Reshaping a minibinder for a transketolase-like domain

A surface that mixes oily and charged groups poses two problems at once: a binder must fit the nonpolar parts closely, and it must offer partners or access to water for the charges nearby. The site considered here, on a bacterial transketolase-like pyrimidine-binding domain-containing protein, was of this kind.

Target sequence: MKHNKRIWVLTNDLGYKMWDSVRKDYPKRFINVGAAEQTMLSMGVGLALEGQIPLCYSITTFLLYRSFEVIRNYINYESIPVKLIGSGREKDYIHDGISHWPLEEKQIMKIYKNIHSVWPKSSLELPDLVDEMLKSDKPWYINLRR

Starting minibinder, 66 residues: HDRDDIDAFFDDIREEFGDDDEELQIVLEAFRRLLRLAISRGDADEEELRALIRRLLRIVKENFAD

Predicted structure:
């Protein structure tokens, strides 16, 4: 990751520890958008069209449900290689309630024929999956448990 | 929505925000591609998308501040 100059990380006030390496080594390629997730994903679409590898990270329901139109109309329809990373599965955010529980995410992702979607069973799978994702010219979705 | 209108918009953008580093240049071209695609599809009000791009560039510049 730190040696690939095409990687950008876009987030909405999340993931500071998870992305520490990127923030340290490439501070101008870690962008806290701080706006609605659809706005973050619009930037990701542009970056991917310009040949970059945008990793867009947010809470799963915010990422997938708020940004449904951008994902449907651009990322999936045009097969634009944005890499979507969702924080939380099922009721992982137990105290935050329904707004953070992506109970429908697998059904939603089945709508998208062009997005390669994975739900890793453990963190042991992540290094190989991330390497495959970064090498792929397709849009990807990786769901991470909290 | 022709090419000259988009180019003029990004000329104004470069005057307002500069283009003094590689990452900003990449972001400017990324937004040019996004704007061209959105216009070609008729997906959004062009004025709203231009305003969004200016807002995003301000956010990017804030993130670049040392």
């Amino acid at each position: 990751m730190k040696h690939n100059k095409r990687i950008w990380v876009l987030t909405n006030d999340l993931g500071y520890k998870m992305w520490d390496s990127v923030r340290k080594d490439y501070p101008k390629r870690f962008i806290n958008v701080g706006a609605a997730e659809q706005t973050m994903l619009s930037m990701g679409v542009g970056l991917a069209l310009e040949g970059q590898i945008p990793l867009c990270y947010s809470i799963t329901t915010f990422l997938l449900y708020r940004s449904f139109e951008v994902i449907r109309n651009y990322i999936n329809y045009e097969s634009i290689p944005v890499k979507l990373i969702g924080s939380g599965r099922e009721k992982d955010y137990i105290h935050d309630g329904i707004s953070h529980w992506p109970l429908e995410e697998k059904q939603i992702m089945k709508i998208y024929k062009n997005i390669h979607s994975v739900w890793p069973k453990s963190s042991l799978e992540l290094p190989d999956l991330v390497d495959e994702m970064l090498k792929s010219d397709k849009p990807w979705y990786i769901n991470l448990r909290r | 929505h022709d090419r000259d209108d988009i180019d003029a918009f990004f000329d104004d953008i470069r005057e307002e925000f500069g283009d003094d580093d590689e990452e900003l240049q990449i972001v400017l071209e990324a937004f040019r591609r996004l704007l061209r695609l959105a216009i070609s599809r008729g997906d959004a009000d062009e004025e709203e998308l231009r305003a969004l791009i200016r807002r995003l560039l301000r956010i990017v510049k804030e993130n670049f501040a040392d």

The binder met the target mainly through its second and third helices. Each variant was made from the best design so far, called the template. All structures and binding outcomes here were computed, and none was measured.

The first replacement was E62R, at a binder position in helix 3 with no lasting target contact. When it was modeled, the complex was stabilized. R62 made no lasting contact either, so the contacts did not explain the gain. This variant became the template.

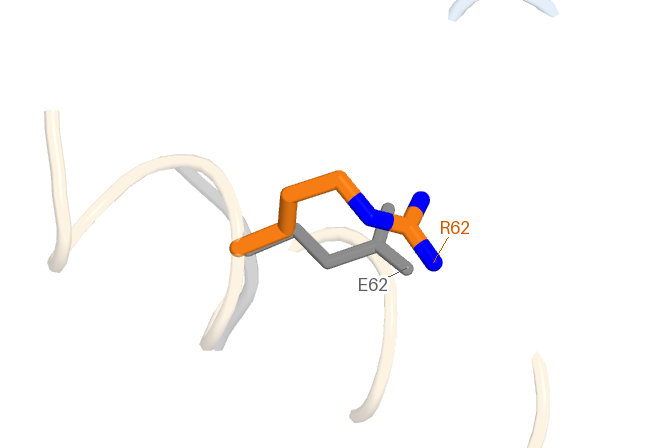
E62R, with the old side chain gray and the new one orange; target residues, blue in other close-ups, are too distant to appear. The close-ups each come from a single predicted structure, whose polar contacts are dashed; a bond that most other predictions lack is treated as absent in the text.

L52R changed a helix 3 leucine that rested against target T39. The variant was predicted to engage the target about as tightly as the template, which was retained. R52 still lay against T39, suggesting that arginine's hydrocarbon stem could stand in for leucine.

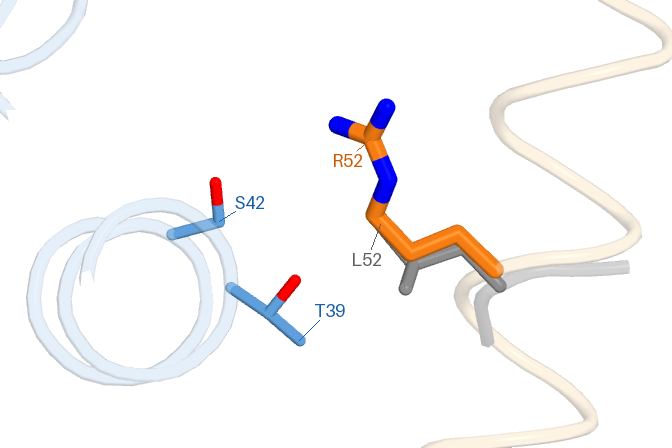
L52R beside target T39 and S42.

The next variant combined L34F and D43L. Binder L34, in helix 2, touched target S42 and V45, while the loop residue D43 lay against target Y74 and hydrogen-bonded to it. The pair hurt predicted binding. F34 added contact with Y74, and L43 touched target N73 and Y74 without the hydrogen bond. Other contacts shifted, and binder R41 lost its hydrogen bond to the N73 backbone. Either added bulk or lost polarity could have been responsible.

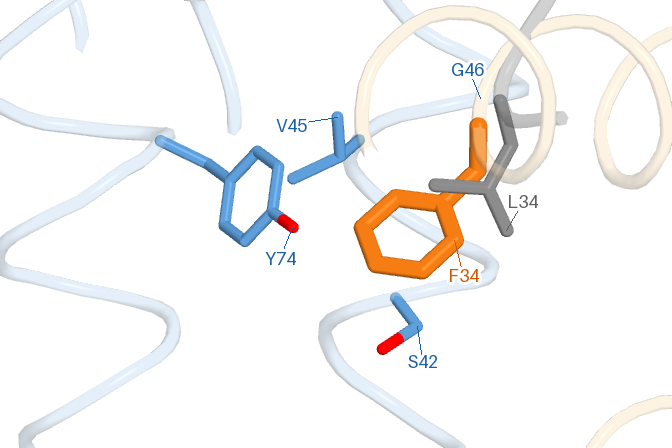
L34F with target S42, V45, G46 and Y74.

E23G came together with L52I. Binder E23, in helix 2, touched target W8, K28 and R29 and formed a salt bridge with R29, while L52 touched T39. Bearing both replacements, the binder was expected to bind far less strongly, and no reliable bound arrangement emerged. Glycine removes the charged side chain and tends to loosen helices, a plausible cause, although L52I could not be excluded.

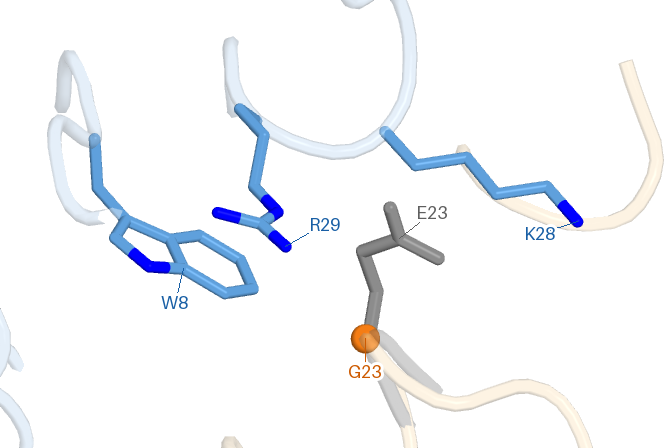
E23G with target W8, K28 and R29.

F31M replaced a helix 2 phenylalanine that leaned on target M43. Predicted binding under F31M was greatly impaired. M31 had no persistent target contact, and helix 3 contacts rearranged: binder L52 and L56 left T39 and V60 left M43, while I59 reached M43 and R62 bonded to the target N32 backbone. In this template, the ring may have helped seat both helices.

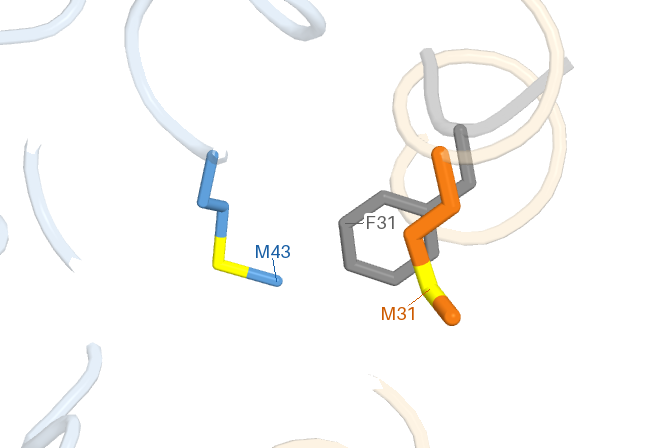
F31M beside target M43.

R33H altered a helix 2 arginine that touched target L49 and E50, hydrogen-bonded to the L49 backbone and formed a salt bridge with E50. The computed result was a large setback. H33 still touched both residues and hydrogen-bonded to E50, but the salt bridge and backbone bond disappeared, along with some helix 3 packing. Histidine, shorter and mostly uncharged, probably could not supply arginine's reach and charge.

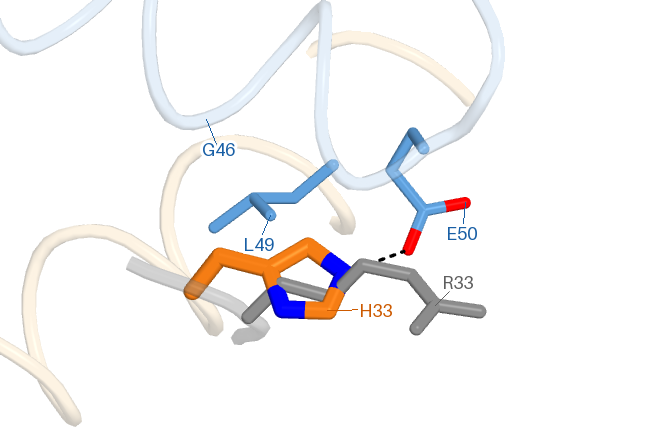
R33H with target G46, L49 and E50.

F64E exchanged a ring near the end of helix 3 that lay against target K28 and I31. When it was modeled, the complex was severely destabilized, and the binder could not be placed with confidence. Although glutamate can pair with lysine, this spot seemed to need nonpolar cover for I31 and the hydrocarbon part of K28.

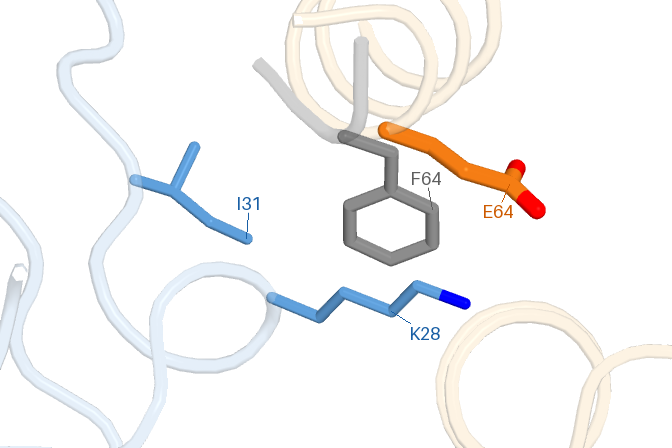
F64E with target K28 and I31.

L37I changed a helix 2 leucine in contact with target Y74. This binder was predicted to engage the target far less tightly than the template, with no dependable docking geometry. Isoleucine has the same size as leucine but branches closer to the backbone, which may have shortened its reach or suited the helix poorly.

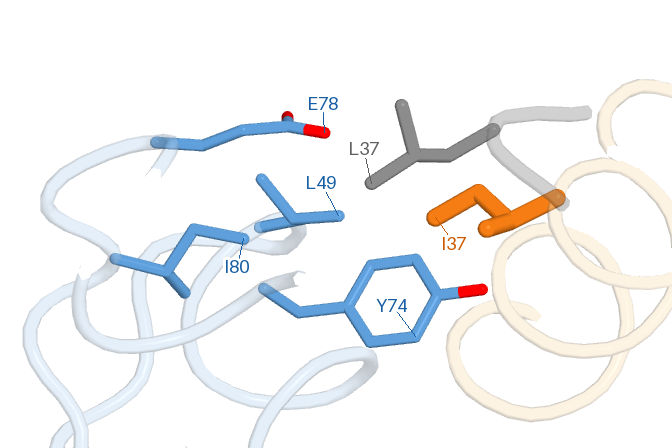
L37I with target L49, Y74, E78 and I80.

E23D and F64L were then combined, changing the glutamate that met target W8, K28 and R29 and the ring that met K28 and I31. The changes badly hurt modeled binding and left the binder's position uncertain. Both preserved chemical class while shrinking the side chain, so reach or shape probably mattered at one position or both.

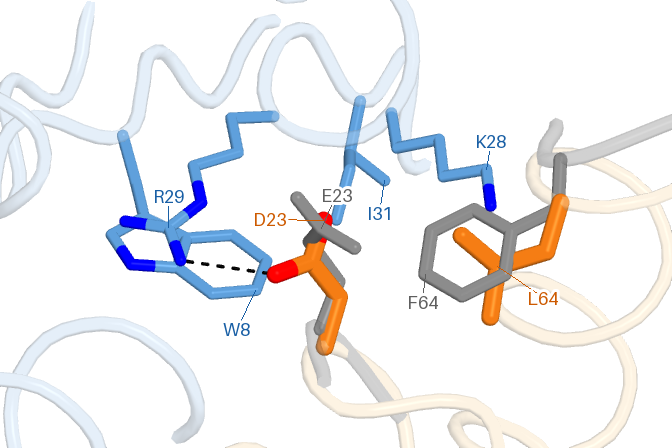
E23D and F64L with target W8, K28, R29 and I31.

L34V shortened the binder leucine lying against target S42 and V45. Bearing it, the binder was expected to bind much less strongly, and no trustworthy complex was obtained. Valine may have left this spot underfilled, and it also favors helices less than leucine does.

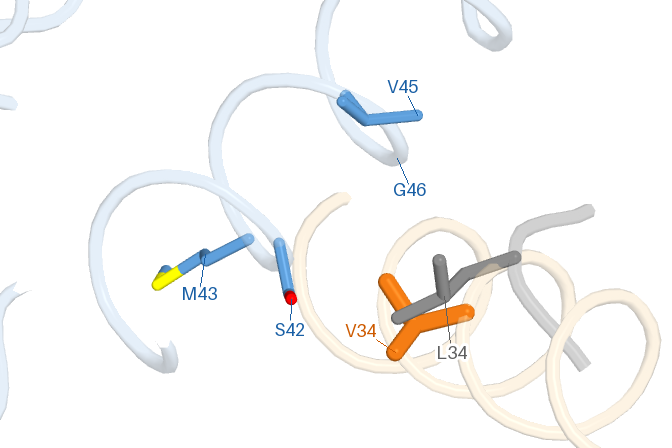
L34V with target S42, M43, V45 and G46.

A30K was paired with L37W. In helix 2, binder A30 sat against target G46 and L47, and L37 against Y74. Predicted binding was severely impaired, with no well-defined bound position. An alanine facing a glycine suggests a close approach with little room for lysine, but the bulky tryptophan could also have interfered.

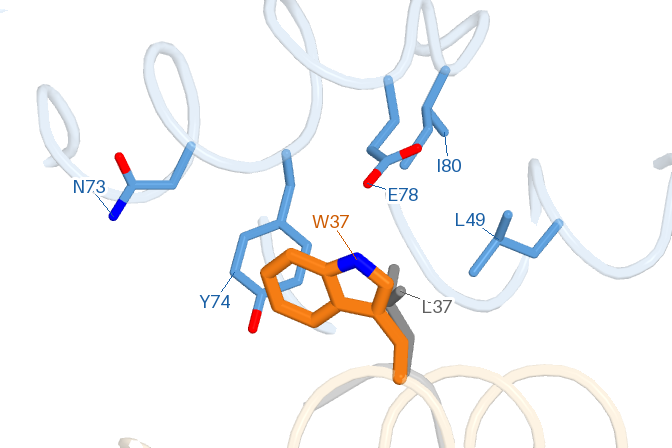
L37W, overlaid on the template's pose, with target L49, N73, Y74, E78 and I80.

F31M was next paired with L37K, changing the binder residues that touched target M43 and Y74, respectively. The computed result was an improvement, and both replacements entered the template. M31 now touched M43, while K37 lay along target L49, Y74 and E78 and formed a salt bridge with E78. Because F31M alone had fared so poorly in the same template, L37K accounted for the rescue, probably by combining a flexible nonpolar stem with a complementary charge. Whether methionine was helpful or merely tolerated remained unknown.

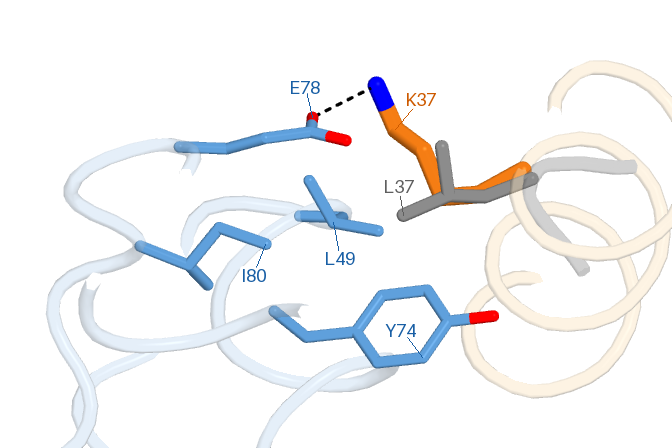
L37K with target L49, Y74, E78 and I80.

D43L was then tried alone, replacing the loop aspartate that hydrogen-bonded to target Y74. When it was modeled, the complex was strongly destabilized. L43 touched N73 and Y74, but the hydrogen bond was gone, and binder R41 again lost its bond to the N73 backbone. In both variants containing L43, nonpolar contact appeared to be a poor exchange for these polar links.

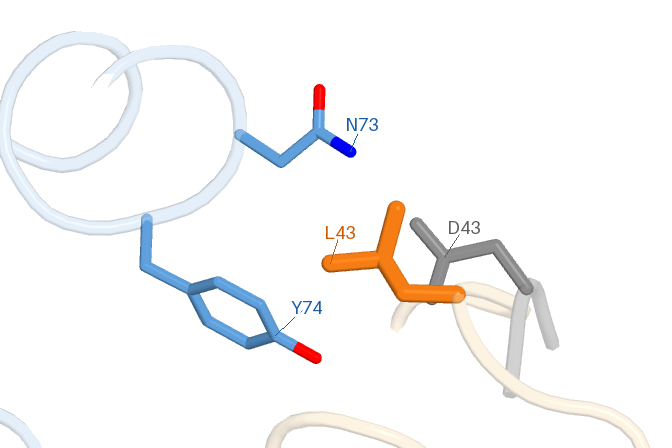
D43L with target N73 and Y74.

I26A and D43A trimmed a helix 2 isoleucine touching target W8 and Q52 and the aspartate bonded to Y74. The variant was predicted to hold the target far less tightly than the template, and its placement was unresolved. Lost cover for W8, the missing hydrogen bond, or both could explain this.

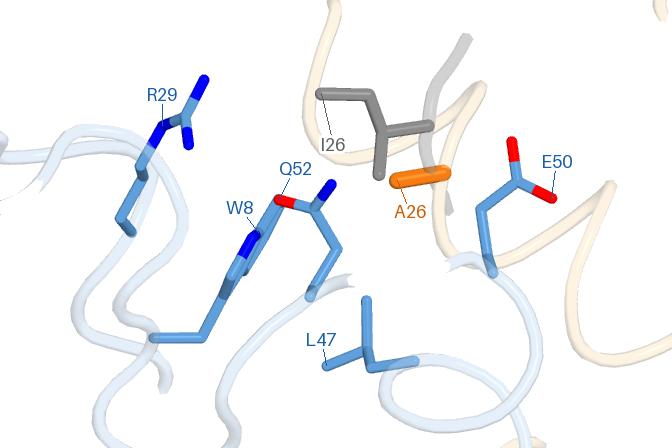
I26A, overlaid on the template's pose, with target W8, R29, L47, E50 and Q52.

L34F was also tried alone, at the leucine facing target S42 and V45. It hurt predicted binding. F34 kept those contacts and reached Y74, but among other shifts, binder L56 lost contact with T39 and M43, and R33 no longer nestled against E50. The ring may have displaced its neighbors. Together with L34V, this suggested a space best fitted by leucine.

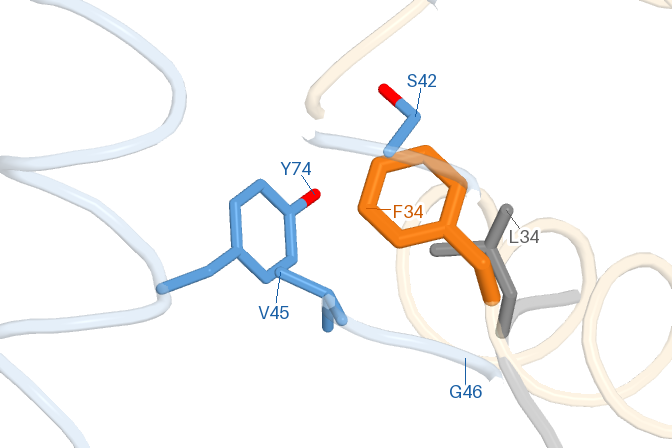
L34F beside target S42, V45, G46 and Y74.

L56V shortened a helix 3 leucine that touched target T39 and M43. Bearing it, the binder was expected to bind more strongly, and it became the template. V56 touched only M43, and binder V27 lost contact with that residue. However, binder L52 reached target S42, and binder E22 formed a salt bridge with target R29. The smaller side chain may have allowed the helices to settle more favorably.

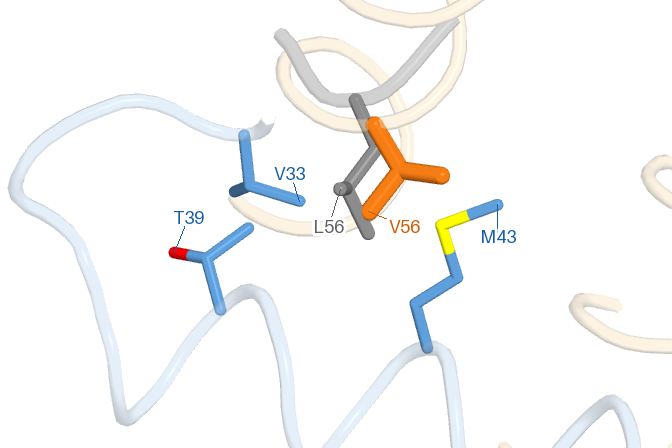
L56V with target V33, T39 and M43.

E29P replaced a helix 2 glutamate that touched target E50, placing like charges close together. Modeled binding under E29P was impaired, so the template was kept. P29 still touched E50, as binder A30 now did too. Proline lacks the backbone hydrogen-bond donor that a helix uses, a cost that probably outweighed any relief from repulsion.

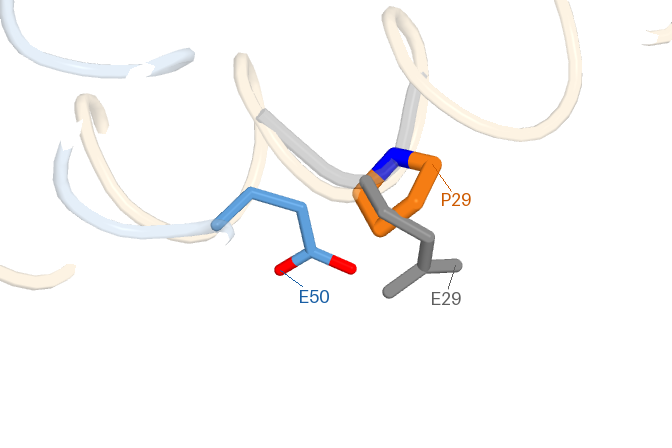
E29P beside target E50.

The best design carried E62R, F31M, L37K and L56V. It was predicted to bind far better than the starting design, with a confidently modeled interface.

Final sequence: HDRDDIDAFFDDIREEFGDDDEELQIVLEAMRRLLRKAISRGDADEEELRALIRRVLRIVKRNFAD

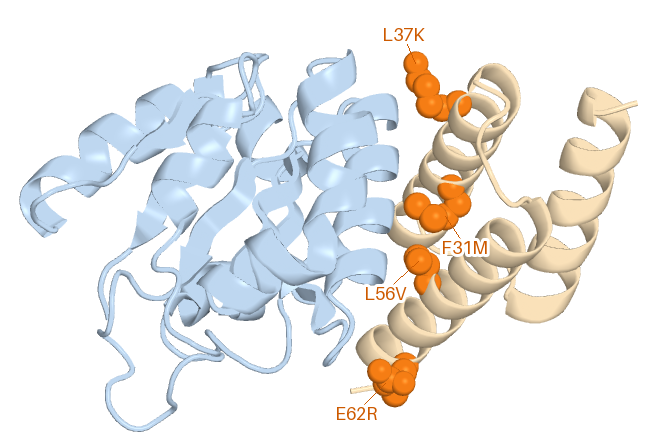
The final complex, with the target pale blue, the binder pale orange and side chains that differ from the start as orange spheres.

The predictions favored a closely fitted nonpolar center. Binder I26 and V27 covered target W8, small A30 faced G46 and L47, and L34 fitted S42 and V45 better than the larger or smaller alternative. Binder M31, V56 and V60 gathered around target M43, although M31 succeeded only alongside K37. F64 supplied a ring against target K28, while position 52 tolerated arginine.

Around that center, the predictions favored complementary charges: acidic binder residues 21 to 23 for target K28 and R29, and long basic side chains at 33 for target E50 and at 37 and 41 for E78. They preferred aspartate to leucine at 43, even though D43 had no steady contact in the final model. They disfavored histidine at 33, isoleucine at 37, glutamate at 64 and proline at 29. Shortening residues 23, 26 or 64, enlarging 30, or placing tryptophan at 37 also looked risky, though that evidence came from paired replacements.